Nanobody mutants against a Bacteroidota glutaredoxin domain-containing protein

The target, a glutaredoxin domain-containing protein from Bacteroidota: MPQLELYGTDWCTKSSALRNYMQSKWIIFKDFNVEKDEAAADRVRALYDGKLKFPTVKYGEQFLKNPNFKELNEFLKQHGIGE

The starting nanobody, numbered sequentially along its chain: EVQLVESGGGLVQAGGSLRLSCAASGFSSSKYVMYWYRQAPGKEREWVAAILIFGSKHYADSVKGRFTISRDNSKNTVYLQMNSLKPEDTAVYYCNVDEFLDDFDDDDYWGQGTQVTVSS

The predicted pose of the binder on its target:
Amino acid sequence: MPQLELYGTDWCTKSSALRNYMQSKWIIFKDFNVEKDEAAADRVRALYDGKLKFPTVKYGEQFLKNPNFKELNEFLKQHGIGE
Amino acid sequence: EVQLVESGGGLVQAGGSLRLSCAASGFSSSKYVMYWYRQAPGKEREWVAAILIFGSKHYADSVKGRFTISRDNSKNTVYLQMNSLKPEDTAVYYCNVDEFLDDFDDDDYWGQGTQVTVSS
Repeated sequence: MPQLELYGTDWCTKSSALRNYMQSKWIIFKDFNVEKDEAAADRVRALYDGKLKFPTVKYGEQFLKNPNFKELNEFLKQHGIGE
Repeated sequence: EVQLVESGGGLVQAGGSLRLSCAASGFSSSKYVMYWYRQAPGKEREWVAAILIFGSKHYADSVKGRFTISRDNSKNTVYLQMNSLKPEDTAVYYCNVDEFLDDFDDDDYWGQGTQVTVSS
């Protein structure tokens, strides 16, 4: 069973916005810091042909690059998360 | 219009060193990530190194401990110091920039490349 994953940094405003939003909605997810966790950084680079793009929200084989809240909510609904 | 110009390539014997430079201009954002990629003839372009906005440095496993990326913000120039070069490092080396936090930046700018040839 895949888990929802957030890849970001501590200083990125958009990473923090997504983190806070999902926490406020009681959504369970793993929070990875791509500057402190090289394995997490490697996983992100694999999604983007070597580029380290964040924030990234991932569920199984599917992912979103830098989503807004509308895109995030559609992704969560699509995967039955938080309902 | 972002422009990237690589230089510093050449012919070197195995075990030797080269320092590549990438001079960058034309950015609309003060926050960006700089990358080095390489492409050997007949092979796919592969990522080599990255330097993030606050100076975090990342390397492909194949070059860790041998290559060092650095940046001079006063010159908008990124360097790749390549030590202990091997024949398999032979490739055209490209720099690339990705403006961070700009969802509308589909402009993936590449330089023309600089040839590195490592002889045995």

Every structure and binding outcome here is a computer prediction, not a measurement.

1. What happens when the binder's Tyr32 to Thr, in CDR1, joins Phe100 to Tyr, in CDR3? The mutant underperforms in silico, so the start remains the working design. Tyr32 had no stable contact, while Phe100 lay against the target's Trp11 and Phe54. The mutant cannot be placed reliably, and neither swap can be singled out.

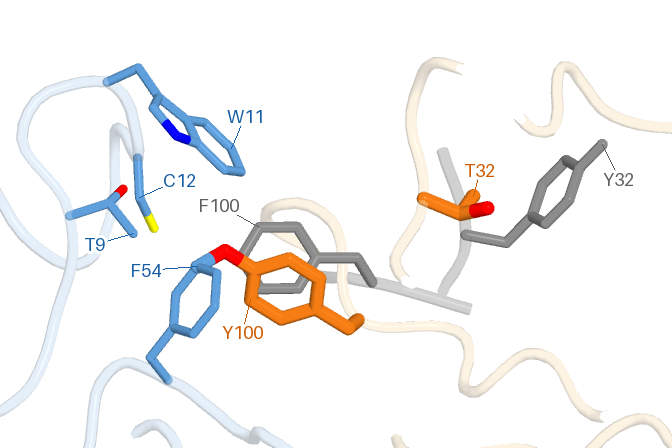
Phe100 to Tyr and Tyr32 to Thr near the target's Trp11 and Phe54, with old side chains gray, new ones orange and target residues blue. Here and below, any dashes link polar atoms that lie close in one sampled model; the discussion ignores those that don't recur across predictions.

2. How does the binder fare with Ser56 to Asn, in CDR2, and Leu101 to Phe, in CDR3? It comes out about level in the prediction, and neither swap is kept. Ser56 only grazed the target's Glu35 and Leu101 held no lasting contact, so there was probably little to lose, though the new pose is uncertain.

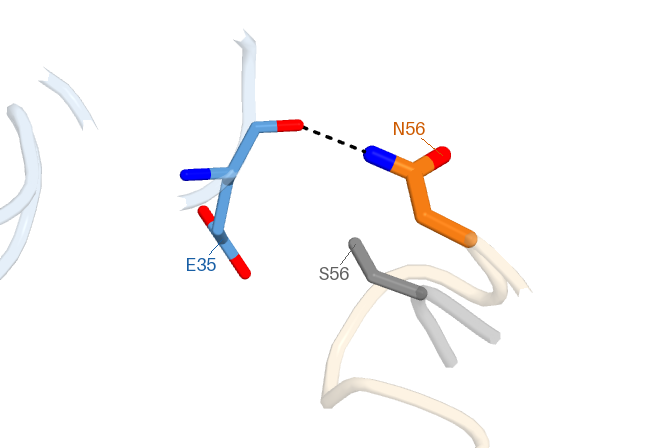
Ser56 to Asn beside the target's Glu35.

3. What of Ser56 to Gly with two CDR3 swaps, Phe100 to Tyr and Asp103 to Tyr? The set is predicted to be harmless but is not adopted. Gly56 makes no regular contact. Tyr100 stays on the target's Trp11, trading Phe54 for Cys12, and Tyr103 rests on the target's Asn66 without the aspartate's hydrogen bond.

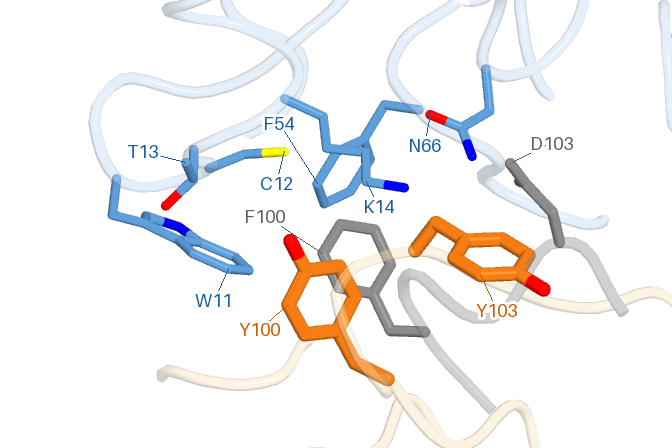
Phe100 to Tyr and Asp103 to Tyr near the target's Trp11, Cys12, Phe54 and Asn66.

4. What does Tyr35 to Leu do in the binder's CDR1? It is predicted to be harmful and is dropped. The tyrosine lay against the target's Lys51 and hydrogen-bonded to the backbone of its Leu52. No dependable pose emerges, but leucine's side chain cannot hydrogen-bond, which may explain the loss.

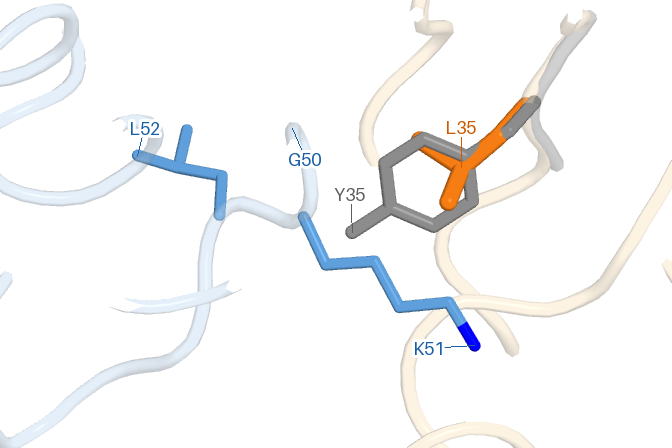
Tyr35 to Leu, overlaid near the target's Gly50, Lys51 and Leu52.

5. And Tyr35 to Glu, together with Ser56 to Gly? This mutant outperforms in silico and becomes the working design. The new glutamate gives up the tyrosine's contacts for salt bridges with the target's Arg45 and Lys51, a natural charge match. Gly56 hydrogen-bonds through its backbone to the target's Glu35. The pose shifts, bringing binder Lys31 and Val33 onto the target's Trp11 and costing binder Tyr37 a hydrogen bond. Either swap could be responsible.

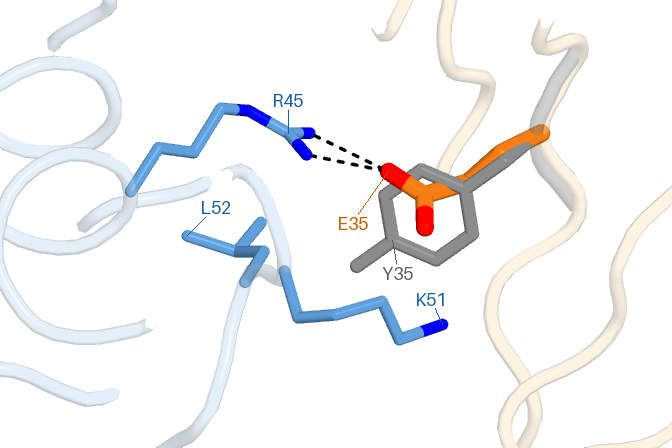
Tyr35 to Glu, overlaid near the target's Arg45, Lys51 and Leu52.

6. What follows from the binder's Glu35 to Tyr plus Phe54 to Leu, in CDR2? Predicted binding hardly changes, and the working design stands. Tyrosine recovers its contacts with the target's Lys51 and Leu52, apparently a workable substitute for the salt bridges. Leu54 preserves the packing on the target's Trp11 and the backbone hydrogen bond to its Glu35, which it now also leans against.

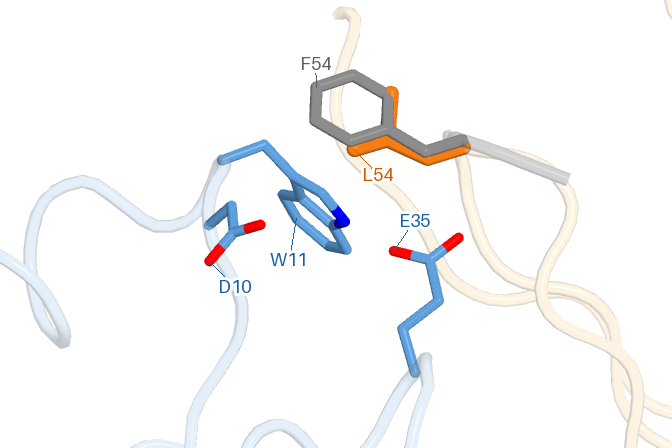
Phe54 to Leu beside the target's Asp10, Trp11 and Glu35.

7. How does Asn96 to Asp, in the binder's CDR3, turn out? The mutant is predicted to bind far worse and is discarded. Asn96 hydrogen-bonded to the target's Lys51, so an acid might seem suitable, yet no trustworthy pose results. Binder Glu35 and Asp108 already pair with that lysine, and another negative charge may crowd them.

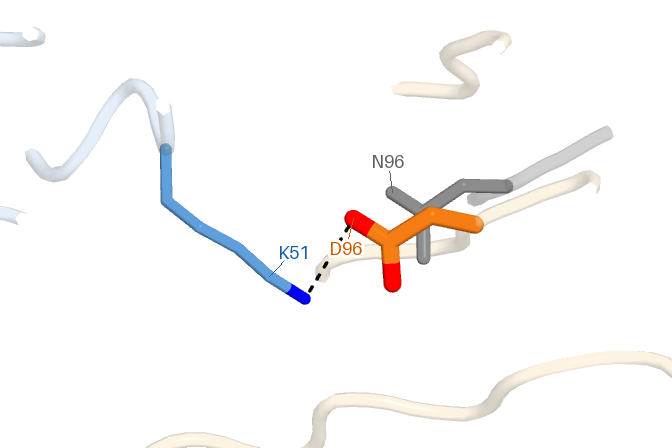
Asn96 to Asp beside the target's Lys51.

8. What if the binder takes Tyr32 to Thr, Glu35 to Tyr and, in CDR2, Ile53 to Lys? It comes out far behind in the prediction, and the swaps are set aside. Glu35's salt bridges and Ile53's contact with the target's Trp11 were at stake, but the pose is too uncertain to interpret. Thr32 also appeared in the first mutant, making it a suspect, though an unproven one.

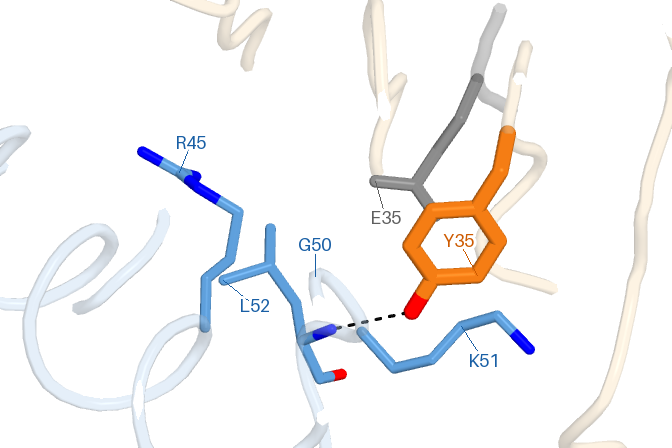
Glu35 to Tyr near the target's Arg45, Lys51 and Leu52.

9. Does Ser30 to Asp, in CDR1, matter when paired with Phe54 to Leu? The pair is predicted to be harmless and is not retained. Binder position 30 has no consistent contact either way. Leu54 again sits against the target's Trp11 and Glu35, suggesting that an aromatic ring is unnecessary there.

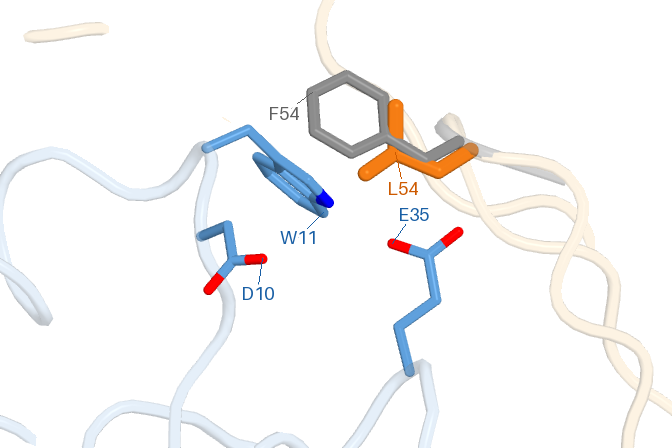
Phe54 to Leu next to the target's Trp11 and Glu35.

10. What comes of Ile53 to Lys and Phe54 to Leu with Phe104 to Gly, in CDR3? The mutant comes out ahead in the prediction and is the new working design. Lys53 and Leu54 both lie against the target's Trp11, the lysine presumably using its hydrocarbon stem. Position 104 loses a backbone hydrogen bond to the target's Lys14 and only brushes its Lys65, while binder Lys31 lets go of Trp11 and Thr13. These contacts do not explain the gain.

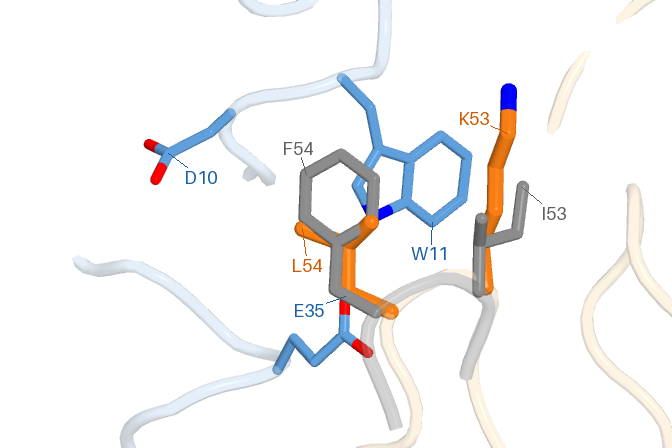
Phe54 to Leu and Ile53 to Lys near the target's Asp10, Trp11 and Glu35.

11. What is the effect of Leu52 to Gly and Leu54 to Asn in the binder's CDR2? They are predicted to be very harmful and go no further. The first leucine contacted the target's Glu35 and Leu52, the second its Trp11 and Glu35. No clear pose is found, but removing two hydrophobic side chains plausibly strips away important packing.

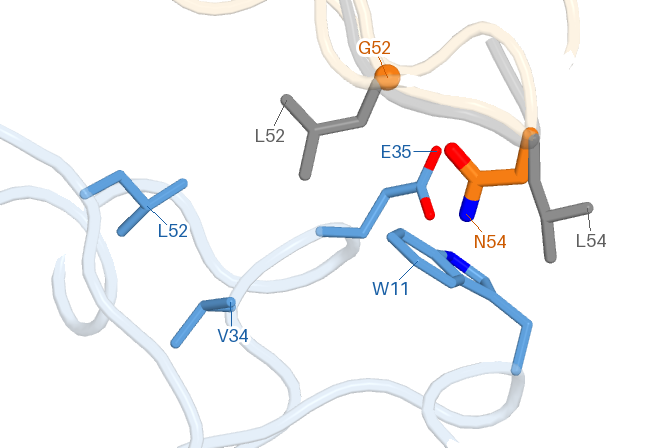
Leu54 to Asn and Leu52 to Gly, overlaid near the target's Trp11, Glu35 and Leu52.

12. How do the binder's Glu35 to Met and Tyr59 to Leu, in CDR2, compare? The mutant underperforms badly in silico and is abandoned. Methionine loses the salt bridge to the target's Arg45 and finds no stable partner. Leu59 just grazes the target's Glu38, where Tyr59 made a backbone hydrogen bond. New contacts elsewhere evidently do not compensate, and either swap may contribute.

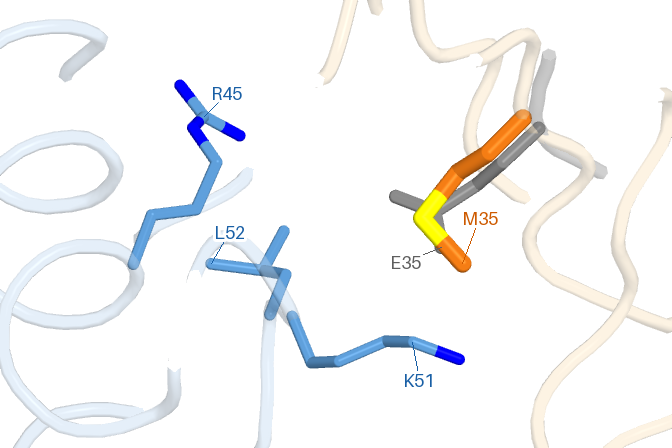
Glu35 to Met near the target's Arg45, Lys51 and Leu52.

13. What about the binder's Lys53 to Thr alone? The prediction is essentially unchanged, so lysine stays. Threonine also rests on the target's Trp11, and binder Lys31 and Gly104 pick up contacts. A positive charge at position 53 therefore seems dispensable.

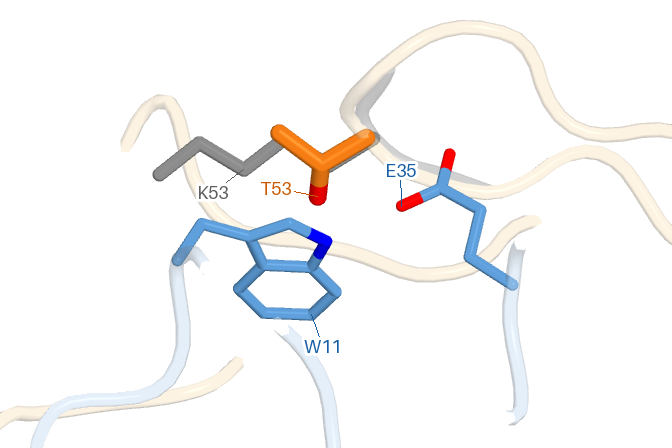
Lys53 to Thr beside the target's Trp11 and Glu35.

14. Where does Lys31 to Asn, in the binder's CDR1, lead? This mutant is predicted to bind better and takes over as the working design. The lysine had no lasting contact in the previous one, whereas asparagine settles against the target's Trp11. Binder Val33 regains the target's Phe54, and binder Glu35 and Asn96 re-engage its Lys51. The shorter, neutral side chain may let the whole face seat more closely.

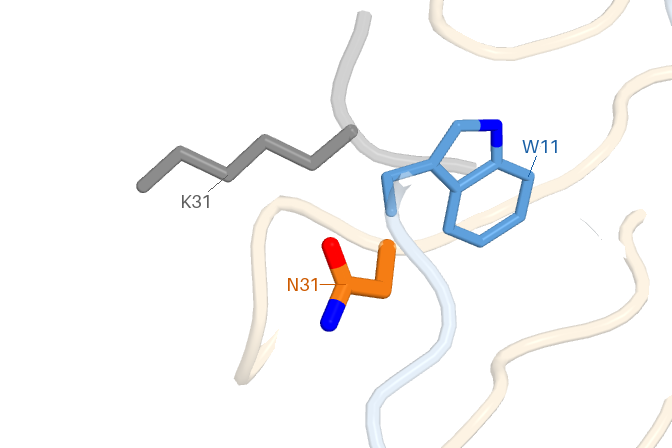
Lys31 to Asn, overlaid beside the target's Trp11.

15. What do the binder's Leu52 to Pro and Phe100 to Tyr do together? The mutant falls far behind in the prediction and is not kept. Its pose is unresolved. Tyr100 was tolerated in the third mutant, so suspicion falls on proline, which could distort CDR2 and forfeit the leucine's packing on the target's Glu35 and Leu52.

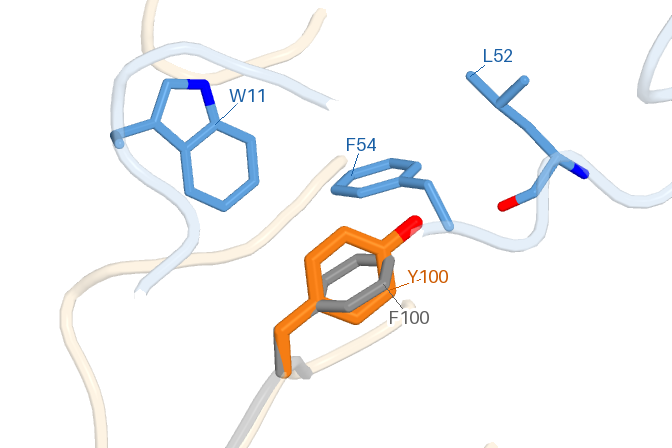
Phe100 to Tyr, overlaid near the target's Trp11, Leu52 and Phe54.

16. And Phe100 to Tyr with Asp105 to Pro, both in the binder's CDR3? Predicted binding is about the same, leaving the working design in place. Tyr100 maintains the packing on the target's Trp11 and Phe54 and adds a hydrogen bond to its Leu52 backbone, without evident benefit. Pro105 gives up only a glancing contact with the target's Lys14.

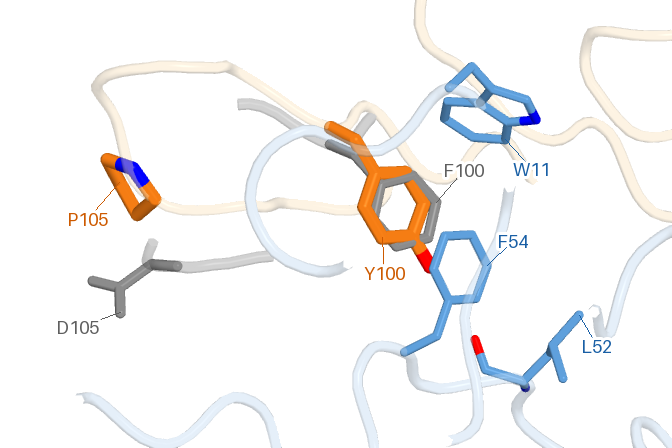
Phe100 to Tyr and Asp105 to Pro, with the target's Trp11, Leu52 and Phe54.

17. How does the binder respond to Glu35 to Tyr, Lys53 to Gly and Phe100 to Tyr? It is predicted to bind much worse, and none is carried forward. Both tyrosines hydrogen-bond to the target's Leu52 backbone, but the salt bridges at position 35 vanish. Gly53 scarcely reaches the target's Trp11, and binder Tyr100 and Val33 lose it. Each tyrosine has been tolerated before, so the glycine or the combination probably leaves Trp11 poorly covered.

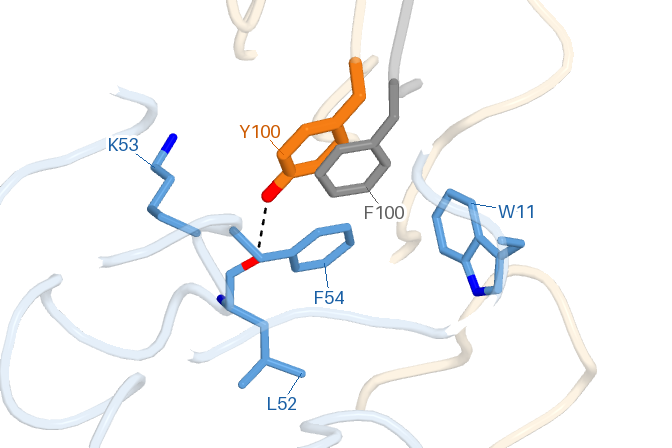
Phe100 to Tyr near the target's Trp11, Leu52, Lys53 and Phe54.

18. What results from the binder's Glu35 to Tyr with Asp107 to Leu, in CDR3? The mutant performs about equally in silico and is not adopted. Tyrosine again exchanges the salt bridges for packing on the target's Lys51 and a hydrogen bond to its Leu52 backbone. Binder position 107 has no regular partner before or after.

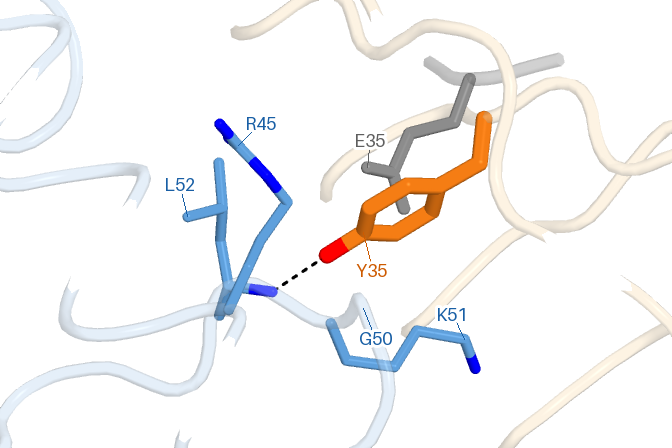
Glu35 to Tyr beside the target's Arg45, Gly50, Lys51 and Leu52.

The best design overall is mutant 14, carrying Lys31 to Asn, Tyr35 to Glu, Ile53 to Lys, Phe54 to Leu, Ser56 to Gly and Phe104 to Gly. It is predicted to bind far better than the start, with moderate confidence in the interface.

Its sequence: EVQLVESGGGLVQAGGSLRLSCAASGFSSSNYVMEWYRQAPGKEREWVAAILKLGGKHYADSVKGRFTISRDNSKNTVYLQMNSLKPEDTAVYYCNVDEFLDDGDDDDYWGQGTQVTVSS

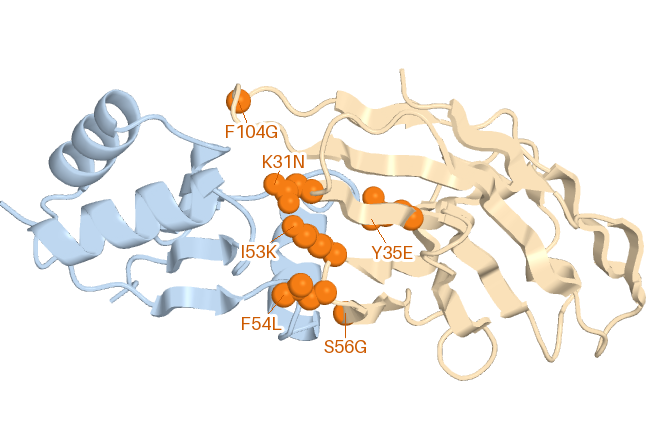
The final complex, target pale blue and binder pale orange, with side chains that differ from the start as orange spheres.

What does this target want from a binder? The predictions favor covering its Trp11 with binder positions 31, 33, 53, 54 and 100. That means Asn over Lys at 31 in the final setting, Val at 33, a side chain such as Lys or Thr at 53, Leu or Phe at 54, and an aromatic ring at 100. At the target's Arg45 and Lys51, they favor a residue at binder position 35 that can make polar contacts, either Glu for salt bridges or Tyr for packing and a hydrogen bond, alongside neutral Asn96. The target's Glu35 is met by binder Leu52 and by backbone hydrogen bonds from positions 54 to 56.

The clearest things to avoid in the binder are Leu35 and Asp96, each predicted to be harmful alone. Thr32, Met35, Gly52, Pro52, Gly53, Asn54 and Leu59 also deserve caution, although they appear only in combinations that fall behind in the prediction.